# Reading a designed interface on a bacterial plasmid stabilization protein

## How the starting design sits

What is being bound, and by what? The target is the plasmid stabilization system protein from Bacteria, possibly one domain of it. The binder is a minibinder of 91 residues. Both structures and outcomes are computed: each verdict on binding comes from scoring a predicted interface, and nothing has been measured.

Target sequence: MLPLSLSRAAVRFLDTLPPRQFRQVARRIIMLMADPRPADAERLRGYEYSRVTVGEYRVIFDIRDDVLCVVAIGERNDDEVYRRLMRR

Starting design: MAKKKKKSGDIFELDDLAKELKAGGESPDMEELEDLLAKVIRKAIRNGLSPEGWKKIAKMIDLLKEDTEESKEKLKKLLAILIPEIAEEDQ

The two are predicted to dock like this:
Amino acid sequence: MLPLSLSRAAVRFLDTLPPRQFRQVARRIIMLMADPRPADAERLRGYEYSRVTVGEYRVIFDIRDDVLCVVAIGERNDDEVYRRLMRR
Amino acid sequence: MAKKKKKSGDIFELDDLAKELKAGGESPDMEELEDLLAKVIRKAIRNGLSPEGWKKIAKMIDLLKEDTEESKEKLKKLLAILIPEIAEEDQ
């Protein structure tokens, strides 16, 4: 199981979630730590990041130096998540 | 006057809750365990946690779904193990 690193933006998004959705997303992230290349992961075009869908949410992540790096979390239709990744 | 609201955003010290769990007498109900687990996950995110600790958290999330007396007891045991680990890193 890989160590976990979450960006500040990912942590802030998790803090906005209702309890059930928070646990649902947290559980998916833990599963990624155990299986970082699941079959349903999609690579983001033009970037080295991957994403998985969890209910109405998406978790955007990368694996660097054997660490699972969650770069962003957002709603499925929220293009702002991708814009933040481009700008920094 | 105002009773303590449900502990979704307000927290007693995790140490106090861990002591209540270890006492074993007056057990929290499932709603209280849900709130406590959410607090534990948020602390683990901030402070870091071992891979074994994260596996316990995943198991606890699954135990909440089962909602049986057996799953409630397993959940309390896992919380009692994990809370001191997280609290130690926070302190």

Where does the binder touch? Its helices 2 and 3 do the work. On helix 2, E34 forms a salt bridge with the target's R23, R42 forms one with the target's D15, and I41 and I45 rest against the target's F22, with I45 also reaching L6. On helix 3, P51 and K55 meet the target's M1, W54 covers L4, I30 and M33, and I57 and A58 sit against I30. Further along, I61 and D62 meet the target's R27, L64 lies on R23, and K65 sits near R27 with the same positive charge.

Each candidate below is compared with the parent, meaning the best design so far. The starting design is the first parent.

## The charged patch at R23 and R27

What happens when S27E, E34A and K55A are made together? In the parent, S27 lies in a loop away from the target, E34 pairs with the target's R23, and K55 rests on M1. The candidate ranks worse, so the parent stays. A34 still touches R23 but the salt bridge is gone, while A55 keeps M1 and E27 touches nothing. I41 gains the target's A26. The likely reason is the lost charge at 34, since alanine cannot pair with an arginine.

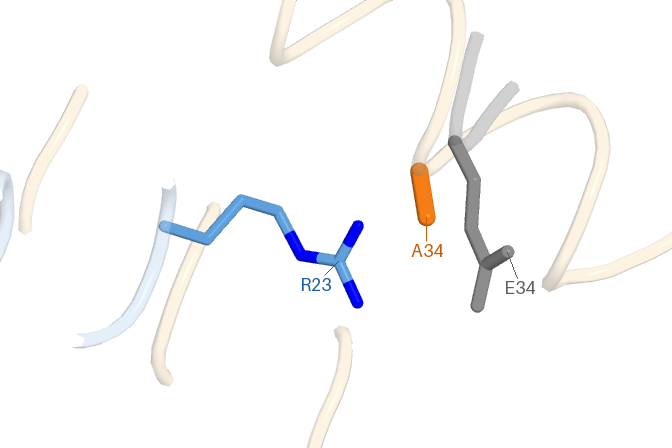
Close-up of E34A beside the target's R23, with the old side chain gray, the new one orange and the target blue. Only one of the repeated predictions is pictured each time, with dashes for its possible hydrogen bonds; the text goes by what most predictions agree on, which may be fewer bonds.

How does the interface respond to R42G with I61W? R42 holds the target's D15 by a salt bridge and rests on F22; I61 lies against R27. Predicted binding is far weaker, and the parent is unchanged. The model gives no reliable placement for this candidate, so its new contacts cannot be read. Glycine has no side chain to replace arginine's charge, which may contribute, but the effect of tryptophan at 61 cannot be separated from it.

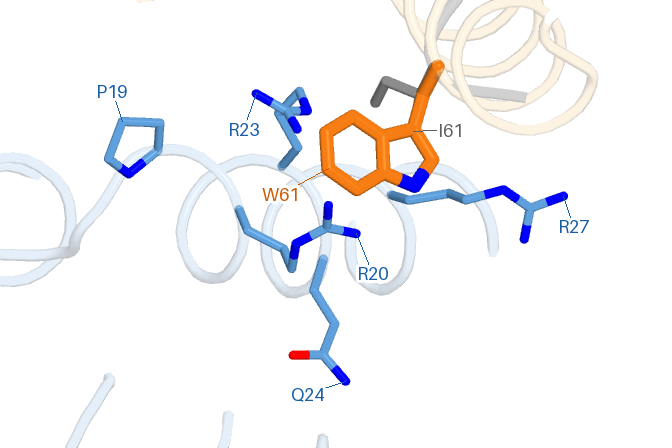
Close-up of I61W, laid onto the earlier design's pose, with the target's P19, R20, R23, Q24 and R27.

Can E34K and L64E share the work at R23? In the parent, E34 pairs with this target arginine and L64 lies against it. The candidate scores far below the parent, which is kept. K34 no longer makes a lasting contact, E64 only grazes R23, and the whole binder settles in a different pose. With so much moving at once, the contacts do not show which substitution matters more.

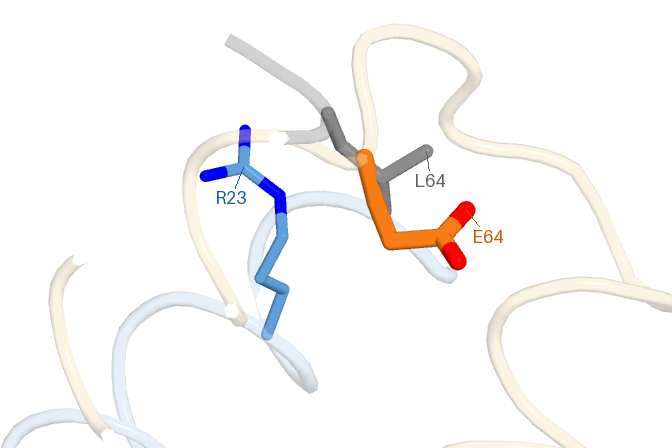
Close-up of L64E with the target's R23.

## The middle of helix 2

What does A38T do, alongside D90S? A38 only skims the target's F22, and D90, on helix 4, is clear of the target. The candidate ranks better, so both substitutions carry forward and it becomes the new parent. T38 now rests against P19 and F22 and makes a hydrogen bond to R23; S90 still touches nothing. The gain probably comes from threonine, which adds both a methyl and a hydroxyl group, though D90S was never tested apart from it.

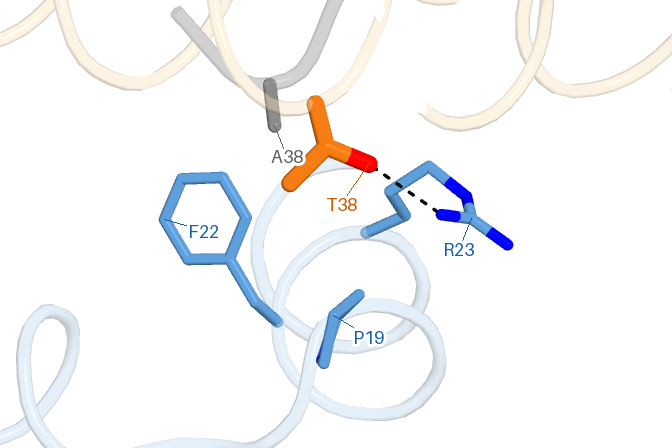
Close-up of A38T with the target's P19, F22 and R23.

Is a neutral side chain enough at 42, in L37M with R42Q? In the new parent, R42 bonds to the backbone of the target's L14 and L17, forms a salt bridge with D15 and rests on F22. L37 makes no lasting contact. Predicted affinity falls, and the parent stands. Q42 keeps only F22, M37 lightly touches R23, and I45 loses V11. Glutamine is polar but uncharged, so the lost pairing with D15 is a plausible cause.

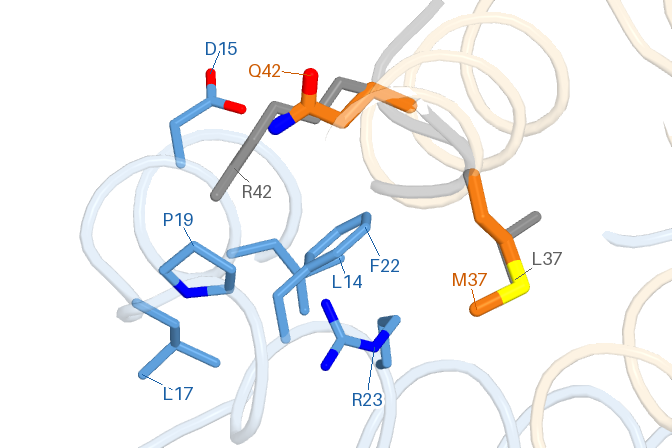
Close-up of R42Q and L37M with the target's L14, D15, L17, P19, F22 and R23.

What follows from E34W, R42S and P51V in one candidate? The parent has E34 paired with the target's R23, R42 holding D15 and the backbone of L14 and L17, and P51 on M1. The candidate ranks far worse and is set aside. W34 still covers R23, S42 still meets F22, and V51 moves to P3. D35 picks up a salt bridge with R23, but A58 loses I30 and D62 loses its salt bridge with R27. Serine's short, uncharged side chain probably costs the pairing with D15; the three effects cannot be separated.

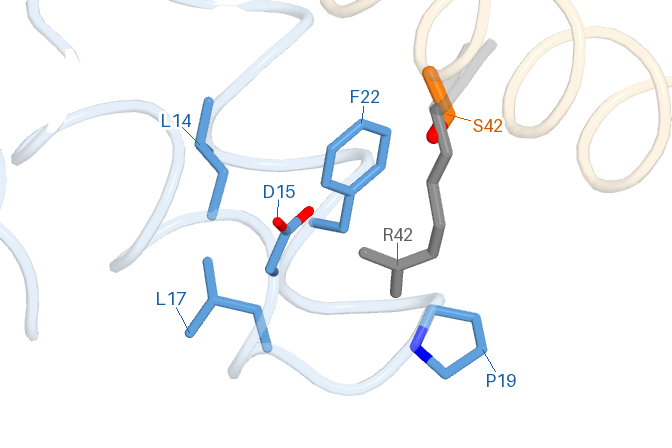
Close-up of R42S with the target's L14, D15, L17, P19 and F22.

If 42 keeps a positive charge, does that suffice? Here R42K comes with L64K and K65Q. The parent's R42 grips D15 and the backbone of L14 and L17, L64 lies on R23, and K65 sits near R27, positive beside positive. The candidate scores below the parent, which remains. K42 touches only F22, K64 brings its positive charge near R23, and Q65 makes no lasting contact. L37 gains R23, while T38 loses P19. Lysine's charge alone seems not to replace arginine's contacts here, and K64 may add repulsion.

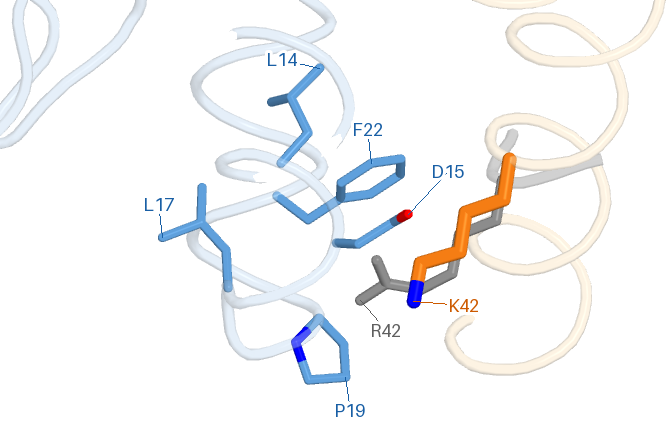
Close-up of R42K with the target's L14, D15, L17, P19 and F22.

How much of T38 is needed, in T38S with K76A? T38 rests on the target's P19 and F22 and bonds to R23; K76, on helix 4, is away from the target. Computed binding is weaker, so the parent keeps its threonine. S38 retains the hydrogen bond to R23 but loses P19 and F22, even as L37 gains R23. Serine lacks threonine's methyl group, which likely explains the lost nonpolar contact. A76, like K76, touches nothing.

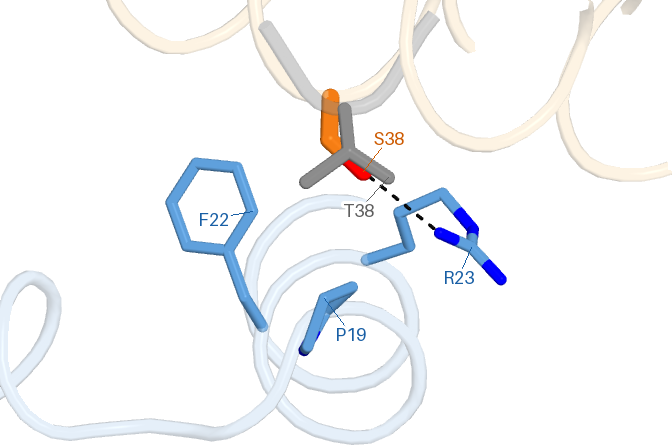
Close-up of T38S with the target's P19, F22 and R23.

## Helix 3 and the edge near M1

What do two leucines do, in W54L with I61L? W54 spreads over the target's L4, I30 and M33, and I61 rests on R27. The candidate ranks far worse; the parent is unchanged. L54 reaches only M33, L61 touches both R23 and R27, and I45 loses V11. Leucine is smaller than tryptophan and not aromatic, so the reduced cover at 54 is the likelier cause, though I61L is not ruled out.

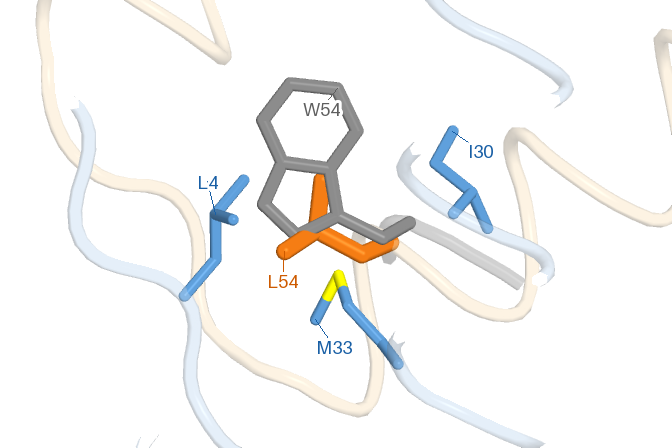
Close-up of W54L with the target's L4, I30 and M33.

Can an aromatic ring replace the acid at 34, in E34Y with K65Q? E34 both touches and pairs with the target's R23, and K65 lies near the like-charged R27. Predicted affinity decreases by a large margin, and the parent holds. Y34 still rests on R23 without the salt bridge, and Q65 makes no lasting contact. Tyrosine's lack of negative charge is a reasonable suspect; relieving the like charges near R27 does not bring a net gain.

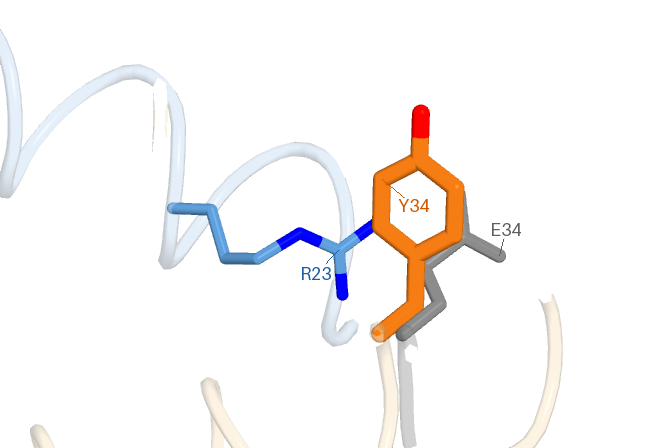
Close-up of E34Y with the target's R23.

What if the charge at 34 is reversed, in E34K with P51V and I86M? In the parent, E34 pairs with the target's R23, P51 meets M1, and I86 on helix 4 is out of contact. The candidate scores level with the parent, so nothing is carried forward. K34 lies against R23 despite the matching charge, V51 touches M1 and now P3, and M86 stays out of contact. The added contact from V51 may offset the lost salt bridge, but the set does not isolate it.

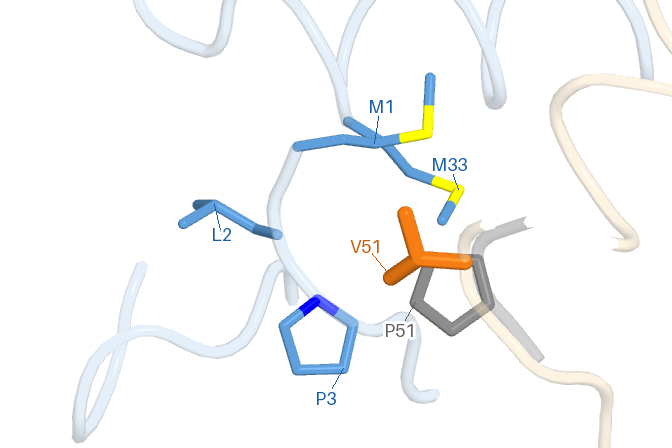
Close-up of P51V with the target's M1, L2, P3 and M33.

How do K55D and L64F fare together? K55 rests on the target's M1, and L64 lies against R23. The candidate ranks worse, leaving the parent in place. D55 hardly meets M1, F64 keeps R23, and L37 gains R23 too. Aspartate is shorter than lysine, which may explain the weaker contact with M1. Nothing in the contacts themselves counts against phenylalanine at 64.

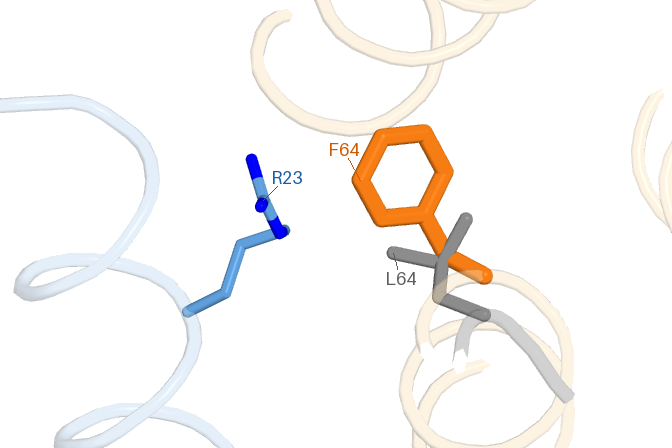
Close-up of L64F with the target's R23.

## Across both helices

Would nonpolar side chains serve at both 42 and 55, in R42V with K55F? The parent's R42 holds D15 and the backbone of the target's L14 and L17, and rests on F22; K55 sits on M1. Predicted binding is weaker, and the parent stays. V42 keeps F22 alone, while F55 covers M1 and the target's A34. W54 trades L4 for M1, D62 rests on R27, T38 loses P19 and I45 loses V11. Valine cannot pair with D15, a likely cost that the extra contact at 55 does not repay.

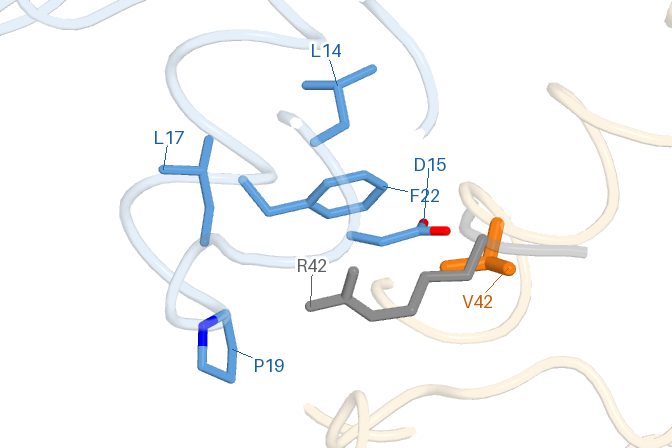
Close-up of R42V with the target's L14, D15, L17, P19 and F22.

What does an acid do at 42, in R42D with K55R and L64I? The same three parent residues meet D15, M1 and R23 on the target, with R42 also bonding to the backbone of L14 and L17 and resting on F22. The candidate scores below the parent and is not kept. The pose changes: D42 makes no lasting contact, R55 reaches the target's M31 and A34 instead of M1, and I64 stays on R23, adding a hydrogen bond from its own backbone. Aspartate and D15 are both negative, so repulsion may play a part.

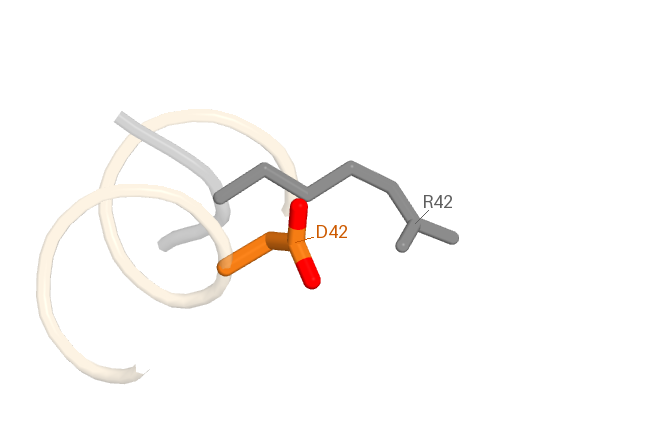
Close-up of R42D, with the old binder laid onto the new pose and no target residue close enough to be drawn.

Can a larger residue at 37 accompany a small one at 42, in L37Y with R42A? L37 makes no lasting contact, while R42 holds the target's D15, F22 and the backbone of L14 and L17. The candidate ranks far worse, and the parent is retained. Y37 still finds no partner and A42 keeps only F22. T38 gains R23, but P51 loses M1, A58 loses I30, and D62 loses its salt bridge with R27. Alanine's lack of charge fits the loss at D15; the contacts do not explain the wider losses.

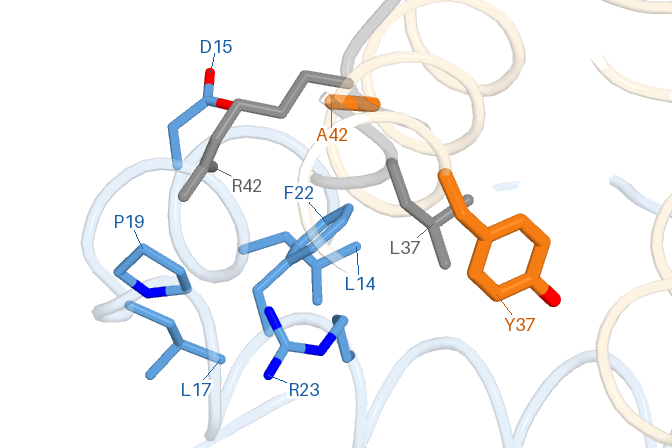
Close-up of R42A and L37Y with the target's L14, D15, L17, P19, F22 and R23.

How does the nonpolar core take I41T, I45F and W54Y at once? I41 rests on the target's F22 and R23, I45 on L6, V11 and F22, and W54 on L4, I30 and M33. The candidate ranks better, and all three substitutions carry forward. T41 keeps F22 but drops R23, F45 gives up V11 for L14 and A26 while holding L6 and F22, and Y54 keeps all its contacts. Phenylalanine's larger, aromatic side chain may help by meeting more nonpolar surface, but the three were not tried separately.

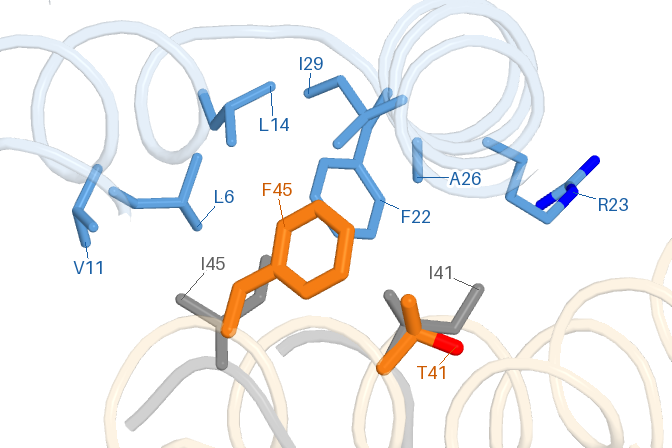
Close-up of I45F and I41T with the target's L6, V11, L14, F22, R23, A26 and I29.

## What this target wants from a binder

Which design is best overall? It is this last candidate, carrying A38T, D90S, I41T, I45F and W54Y, and it ranks far better than the start. In its model R42 still bonds to the backbone of the target's L14 and L17, but R46 now makes the salt bridge with D15.

Best design: MAKKKKKSGDIFELDDLAKELKAGGESPDMEELEDLLTKVTRKAFRNGLSPEGYKKIAKMIDLLKEDTEESKEKLKKLLAILIPEIAEESQ

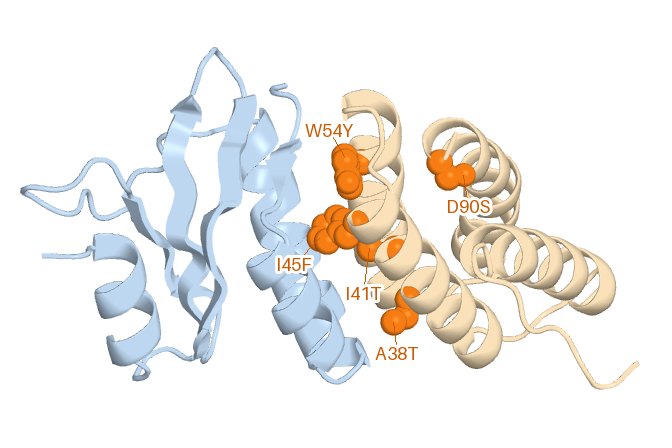
The whole final complex, with the target pale blue, the binder pale orange and the side chains that differ from the start as orange spheres.

What do the predictions favor on helix 2? Arginine at 42 has the most consistent support: glycine, glutamine, serine, lysine, valine, aspartate and alanine all appear in candidates that rank worse, though always with other substitutions. Position 38 favors threonine, whose nonpolar and polar contacts both seem useful. Position 45 suits a large nonpolar side chain among L6, L14, F22 and A26, with phenylalanine's share of the gain unproven. At 34, glutamate is the safer choice beside R23, although lysine is tolerated in one combination.

And on helix 3? Position 54 favors an aromatic side chain over L4, I30 and M33: both tryptophan and tyrosine appear in good designs, while leucine appears in a poor one. Isoleucine at 61, leucine at 64 and lysine at 55 are best left alone, since every candidate changing them ranks worse, even if companions share the blame. Proline at 51 is less clear, because valine appears once in a far worse candidate and once in an even one.

What should be avoided? The predictions advise against giving up the arginine at 42, trimming the aromatic at 54, or placing a positive charge at 64 near R23. They also warn against judging by contact alone, since several candidates gain a contact and still rank worse.